# Nanobody mutations against an ACT domain-containing protein

The target is an ACT domain-containing protein from Hyphomicrobiales.

Target sequence: MTNLAQPFVLTLTCDDRAGIVAAVTSQLHVLDTNIVESNQYWDRATNCFFMRIAFTPSGETSADRIERGLAPVLGQFEMQGRLIDCRKVTS

Starting nanobody, numbered sequentially along the chain: QVQLQESGGGLVQAGGSLRLSCAVSGITISETNNYWYRQAPGKQRELVAIILTDGGTNYADSAKGRFTISRDNTKNTVYLQMDNLKPEDTAVYYCNAARNLTQYWGQGTQVTVSS

Modelled complex:
Amino acid sequence: MTNLAQPFVLTLTCDDRAGIVAAVTSQLHVLDTNIVESNQYWDRATNCFFMRIAFTPSGETSADRIERGLAPVLGQFEMQGRLIDCRKVTS
Amino acid sequence: QVQLQESGGGLVQAGGSLRLSCAVSGITISETNNYWYRQAPGKQRELVAIILTDGGTNYADSAKGRFTISRDNTKNTVYLQMDNLKPEDTAVYYCNAARNLTQYWGQGTQVTVSS
């Protein structure tokens, strides 16, 4: 098992529609991040899409830069989201 | 609990102005990036305006020169001043606050611009 330095965990939810995964991962690539884990779930009963992505930056970046870069995608797909810095999790 | 409450929407004639407010509780807005989005019927939600923790602003092309995002840290409130409104600005407007990439959304306020 490999320990990852300074991972972020992004969780997203919205109504299911085509193109969500591609849009999110493409934007993370533009932000120069390395995706470590990606899990997606569709709840057919509620038509909800849920996505959880663990990733690390490959260069200098910040939570603010990641958030700004994702804002257009969050709006495009009407997402609710949360980003967690796993090195600072206290709960 | 974090809450965002939009207000100030309504019906206005083309060329008119509205000022939207987003009252925030549960977090301090000076420590957040703040956004306004809008969604017209049958369309995807689109980003309209950004104000960053350092005060920097950015606008969608459709809003530049007509819309101004601001905030009042003493009232913990974010504003969107919308001038020279056009029928295509008709939408539900949502405020958003984000801290450390944790996102909080308001319920939305309707803006309707008649021709």

Every structure and every effect on binding here is a computed prediction, not a measurement.

## The binder's CDR3 and CDR1

Q: Suppose we introduce T102D and Q103D into the binder's CDR3. What happens to binding?

A: Predicted binding decreases. The mutations replace two neutral polar side chains with adjacent negative charges. Neither the starting design nor this candidate settles into a reliable pose, so contacts cannot explain the drop.

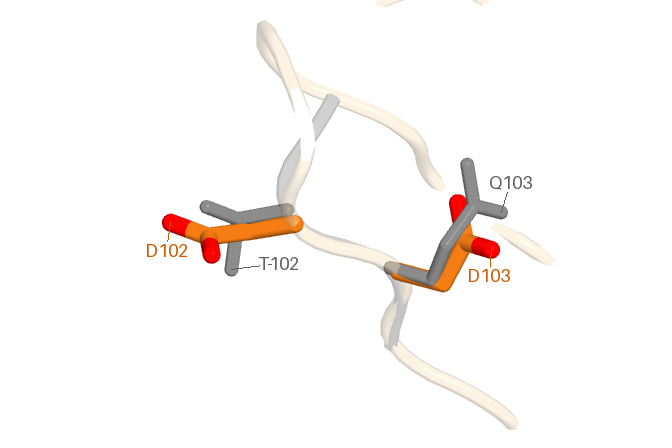
T102D and Q103D, with no target residue close enough to draw; in the close-ups, old side chains are gray, new ones orange and target residues blue. Throughout, dashed lines are the polar contacts of just the one model drawn; the discussion ignores those that don't recur across predictions.

Q: Should I expect Y35A in CDR1, together with Q103E in CDR3, to leave binding intact or change it?

A: Expect a change for the worse. The candidate gives up an aromatic ring and gains a negative charge, but its placement on the target is too uncertain to say which matters.

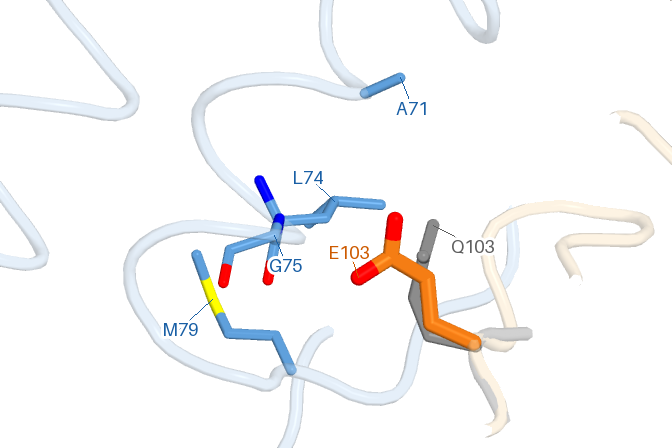
Q103E, shown with target residues A71, L74, G75 and M79.

Q: Would the CDR3 mutations L101V, T102D and Q103D leave the binder binding any differently from the starting design?

A: Yes, more weakly, according to the prediction. The pair of aspartates fares poorly alongside a smaller hydrophobic residue too, and again there is no dependable pose to interpret. The starting design stays.

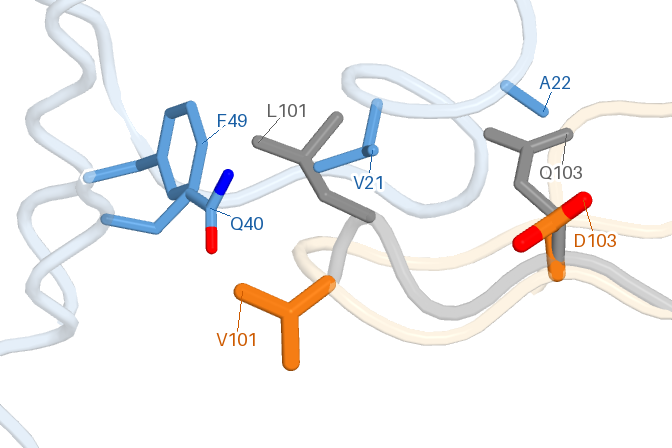
L101V and Q103D, shown with target residues V21, A22, Q40 and F49.

Q: What happens to binding if Y35K goes into CDR1 and N100Q into CDR3?

A: Computed binding decreases. A flexible positive side chain replaces the ring at 35, and the amide at 100 gets longer. The pose remains unresolved, leaving the cause unknown.

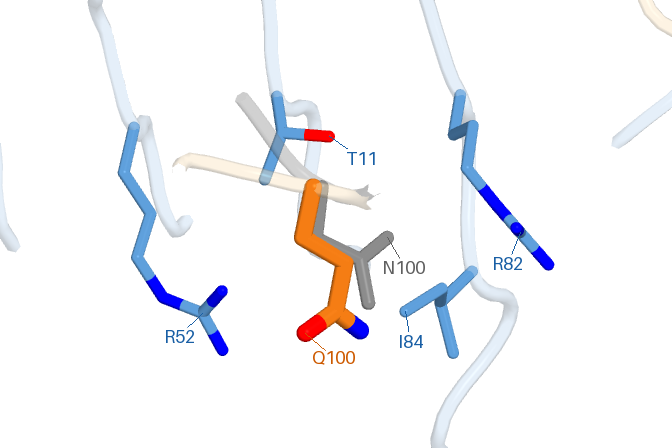
N100Q, shown with target residues T11, R52, R82 and I84.

Q: Should I expect T102Q alone, in CDR3, to preserve binding or alter it?

A: It alters predicted binding for the better, and a credible pose appears. Binder Q102 hydrogen-bonds to target Q80, while its backbone pairs with that of target G81, on a strand. Glutamine reaches farther than threonine and lacks its branch near the backbone, which may help CDR3 lie along that strand. T102Q is carried forward.

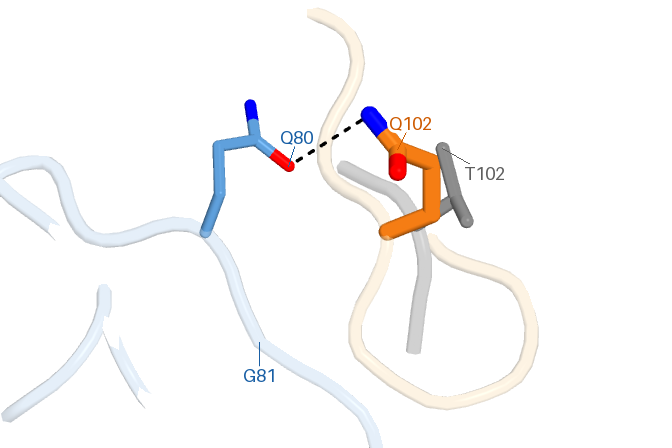
T102Q, shown with target residues Q80 and G81.

## The loops facing the target's helix

Q: Would A98Q, in CDR3, make the binder bind any differently from the best design so far?

A: Yes, far more weakly in the prediction. Binder A98 only grazes E67 on the target's helix, and with glutamine there the pose becomes unreliable. The longer side chain may not fit the space available.

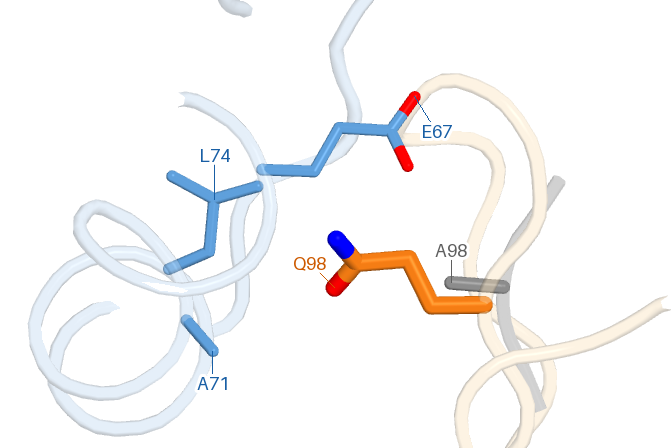
A98Q, shown with target residues E67, A71 and L74.

Q: Suppose Y35D in CDR1 is combined with L101H and Q102Y in CDR3. What happens to binding?

A: Predicted binding falls sharply, and no clear pose survives. Binder Y35 had hydrogen-bonded to target E67 and rested against A71. Binder L101 had packed against target E67, G81, R82 and L83, and binder Q102 had bonded to target Q80. An aspartate near a glutamate and a more polar residue in place of leucine are plausible liabilities, but their effects cannot be separated.

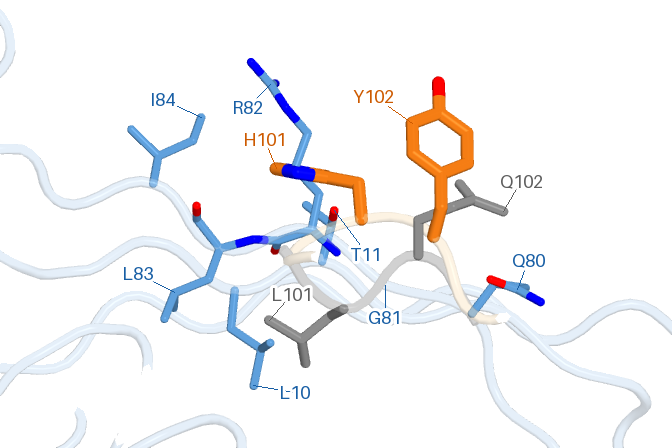
L101H and Q102Y, shown with target residues including L10, Q80, G81, R82 and L83.

Q: Should I expect T28I in CDR1, G56E in CDR2 and A98N in CDR3 to leave binding intact or change it?

A: Expect a change for the better. Binder position 56, previously without a lasting contact, now forms a salt bridge with target R68. Binder N98 packs against target E67, which alanine only brushed, while position 28 has no stable contact before or after. Elsewhere, binder N33 comes against target E67, and binder Q103 trades packing on target Q80 for packing on L74 and a hydrogen bond to its backbone.

Asparagine is shorter than glutamine and may fit position 98 more easily, though no mutation here can claim the gain alone. All three are kept.

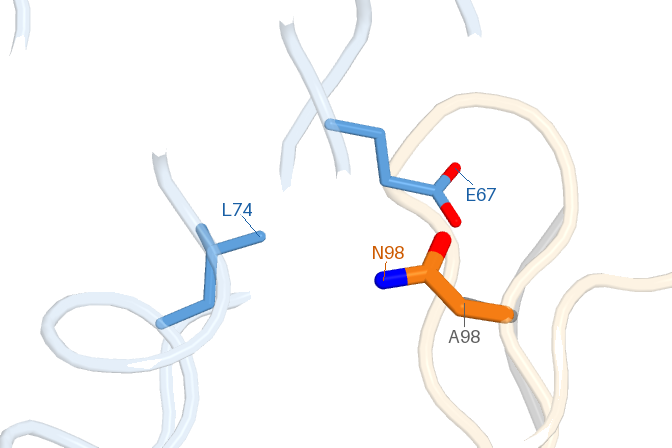
A98N, shown with target residues E67 and L74.

Q: Would L52T in CDR2, with L101Y in CDR3, leave the binder binding any differently from the best design so far?

A: Yes, it is predicted to bind more strongly. Binder T52 lies against target R68, as leucine did. Binder Y101 keeps leucine's packing on target E67, L74, G81, R82 and L83 and its backbone pairing with G81. It also reaches target L10 and L70, and its side chain hydrogen-bonds to the backbone of E67.

The ring seems to fill the hydrophobic space between helix and strands more completely. That makes Y101 the likelier contributor, although the mutations are not tested separately. Both are carried forward.

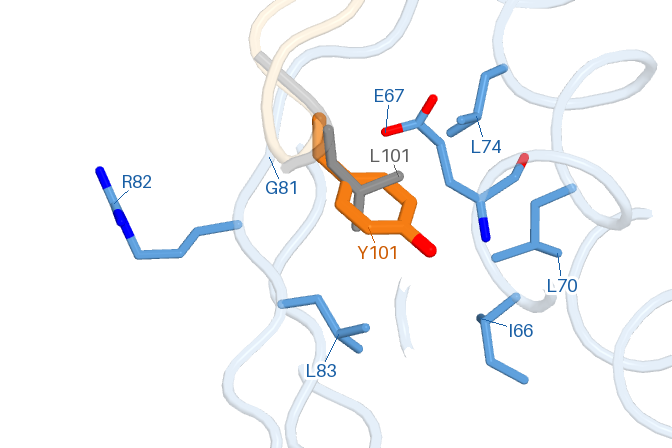
L101Y, shown with target residues I66, E67, L70, L74, G81, R82 and L83.

## CDR3 along the target's strand, and the neighboring loops

Q: What happens to binding with T52Y in CDR2 plus N98A and Q103N in CDR3?

A: Computed binding drops steeply. Binder Y52 still touches target R68, but A98 loses the packing on target E67. Binder N103 keeps hydrogen bonds to target M79 and Q80 but loses both the packing and the bond to L74, probably for lack of reach.

Binder N33 also loses its hydrogen bonds to target D64 and E67, and binder Y35 its bond to E67. New contacts, including a salt bridge from binder D54 to target R68, evidently do not compensate.

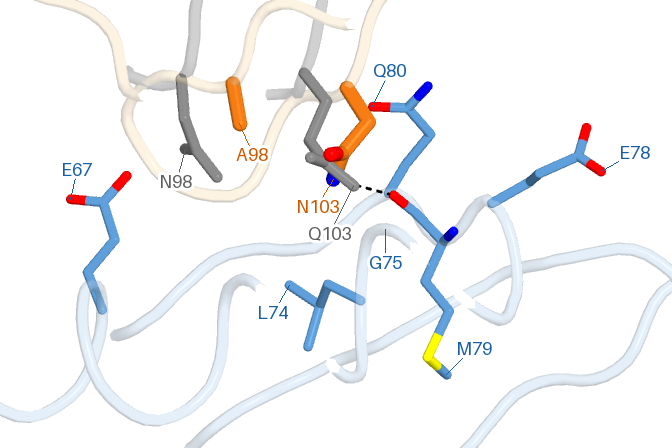
Q103N and N98A, shown with target residues E67, L74, G75, E78, M79 and Q80.

Q: Should I expect N100D, in CDR3, to leave binding as it is or change it?

A: It changes predicted binding greatly, for the worse. Binder N100 hydrogen-bonds to the backbone of target L83, whereas D100 holds no lasting contact. Aspartate has almost the same shape but cannot donate a hydrogen bond, which may be what this site needs.

Next door, binder Y101 loses target L10, L70 and its bond to the E67 backbone, and touches A63 instead. A small chemical change thus appears to unseat the neighboring ring, and a new bond from binder N98 to target E67 does not rescue it.

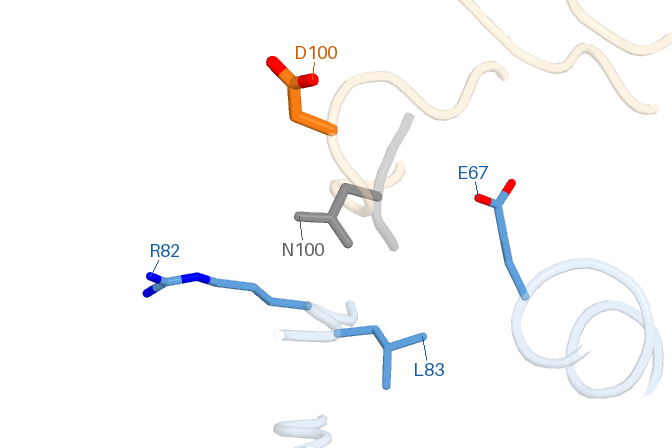
N100D, shown with target residues E67, R82 and L83.

Q: Would Y35D in CDR1, with N98H and N100L in CDR3, make any difference to binding?

A: Yes, the candidate is modelled to bind far more weakly and has no trustworthy pose. Aspartate removes the tyrosine that met target E67 and A71, histidine adds bulk beside E67, and leucine's side chain cannot hydrogen-bond to the target L83 backbone. Any of these could contribute.

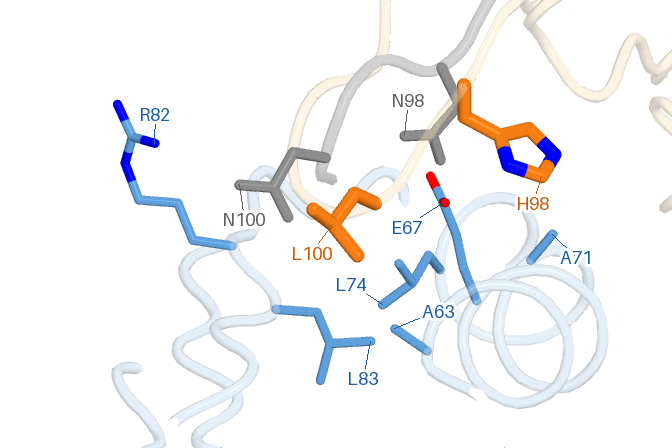
N100L and N98H, shown with target residues A63, E67, A71, L74, R82 and L83.

Q: Suppose we introduce I29A in CDR1 and N58Q in CDR2. What happens to binding?

A: Predicted binding increases. Binder position 29 has no regular contact with the target in either form. Binder Q58 hydrogen-bonds to target R68, which asparagine did not reliably reach, while binder T52 loses its packing there. The longer amide plausibly explains the gain, but an indirect effect of I29A cannot be excluded. Both mutations join the best design so far.

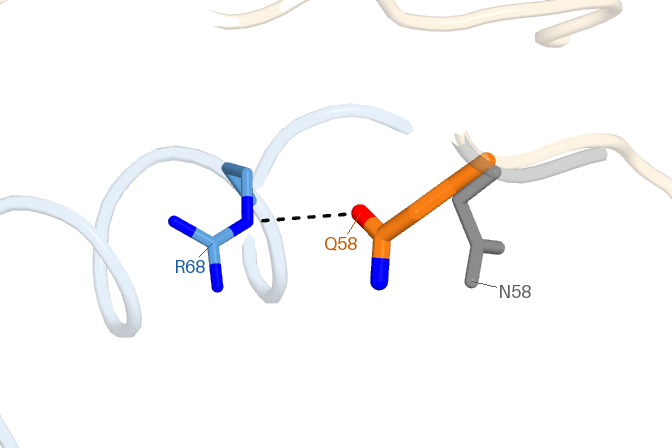
N58Q, shown with target residue R68.

## The site between helix and strands, and its rim

Q: Should I expect Y101R, in CDR3, to preserve binding or change it?

A: Expect a large change for the worse. Binder R101 forms salt bridges with target D64 and E67 and packs against A63, D64 and L83, but abandons tyrosine's contacts with L10, L70 and L74. Its backbone pairs with target L83 instead of G81. Binder N100 loses its bond to target L83, and binder Q103 its bonds to L74 and Q80.

The loop appears to slip along the strand. Salt bridges on the surface seem a poor exchange for a ring seated among leucines.

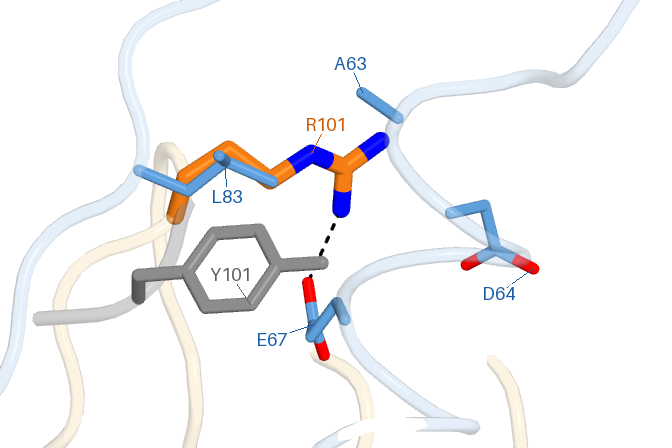
Y101R, shown with target residues A63, D64, E67 and L83.

Q: Would Y35N in CDR1, with Y101S and Q103S in CDR3, leave the binder binding differently from the best design so far?

A: Yes, far more weakly by the prediction, and the pose is no longer dependable. All three side chains shrink. They probably cannot replace binder Y35 against target E67 and A71, binder Y101 among the target's leucines, or binder Q103 against target L74 and M79. How much each loss costs is unknown.

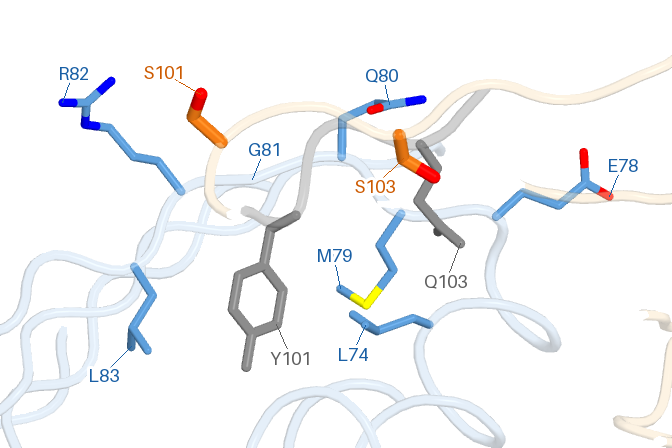
Y101S and Q103S, shown with target residues including L74, M79, Q80, G81 and L83.

Q: What happens to binding if CDR1 receives N33T and Y35E?

A: Computed binding decreases greatly, with no convincing pose left. Binder N33 had hydrogen-bonded to target D64 and E67, and binder Y35 to E67. Threonine may not reach these acids, and glutamate would bring a like charge toward them while removing the ring that rested on target A71.

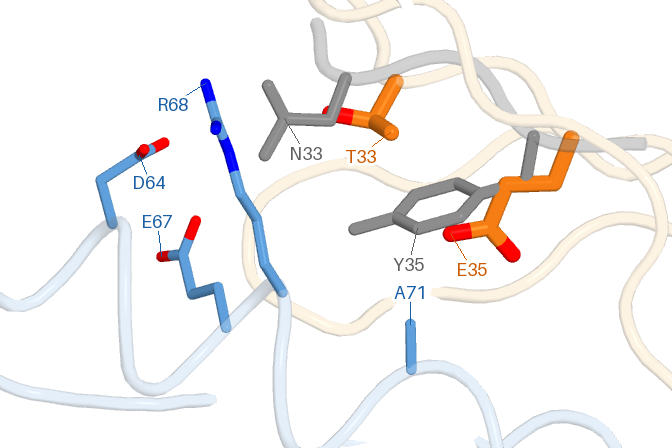
Y35E and N33T, shown with target residues D64, E67, R68 and A71.

Q: Should I expect I50K in CDR2, with Y101M in CDR3, to leave binding intact or change it?

A: Predicted binding changes much for the worse. Binder I50 packed against target R68; lysine bonds to that residue's backbone but sets a positive charge near its positive side chain. Binder M101 keeps much of tyrosine's packing, yet loses target L10, L70 and the bond to the E67 backbone. Binder N100 also lets go of target L83. Repulsion and poorer filling may both matter, despite new packing on target R68 from binder N33 and T52.

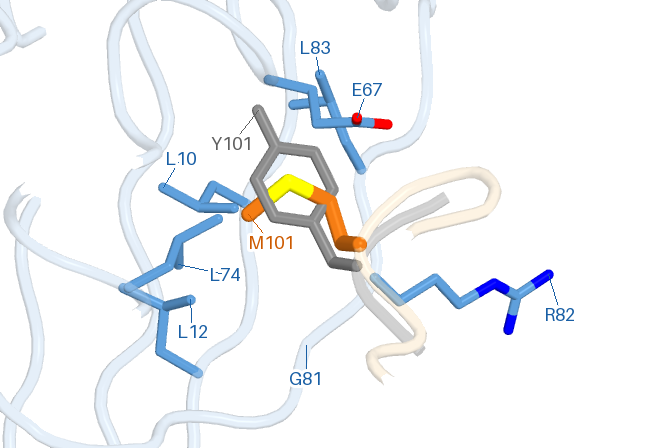
Y101M, shown with target residues L10, L12, E67, L74, G81, R82 and L83.

## The whole interface

The best design overall carries T28I, I29A, L52T, G56E, N58Q, A98N, L101Y and T102Q. It is predicted to bind far better than the starting design, in a well-defined pose.

Final sequence: QVQLQESGGGLVQAGGSLRLSCAVSGIIASETNNYWYRQAPGKQRELVAIITTDGETQYADSAKGRFTISRDNTKNTVYLQMDNLKPEDTAVYYCNANRNYQQYWGQGTQVTVSS

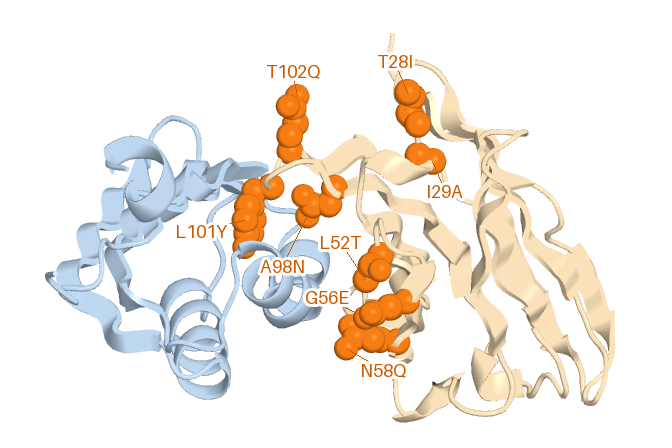
The final complex, with the target pale blue, the binder pale orange and side chains that differ from the start as orange spheres.

The predictions favor a CDR3 lying along the target's Q80 to L83 strand. At binder position 101, they favor tyrosine, whose ring reaches target L10, L70, L74 and L83 while its hydroxyl bonds to the E67 backbone. Neutral amides suit the positions around it: N98 against target E67, N100 at the L83 backbone, and Q103 at L74 and M79. Glutamine is also favored at binder position 102, although its early bond to target Q80 is not a steady part of the final interface.

On the helix, the predictions favor hydrogen-bond donors, binder N33 and Y35, facing the target's acidic D64 and E67. Target R68 is met by hydrophobic packing from binder I50 and a neutral hydrogen-bond partner in Q58; the earlier salt bridge from binder E56 does not persist. The unmutated framework completes the interface: binder Y37, L47 and W105 cover target A71, P72 and G75, while binder Q44 bonds to target Q76 and binder R45 pairs with target E78.

The clearest things to avoid, each predicted from a single mutation, are glutamine at binder position 98, aspartate at 100 and arginine at 101. Combined mutations also argue, less directly, against replacing binder Y35, shortening or acidifying binder Q103, and placing a positive charge beside target R68.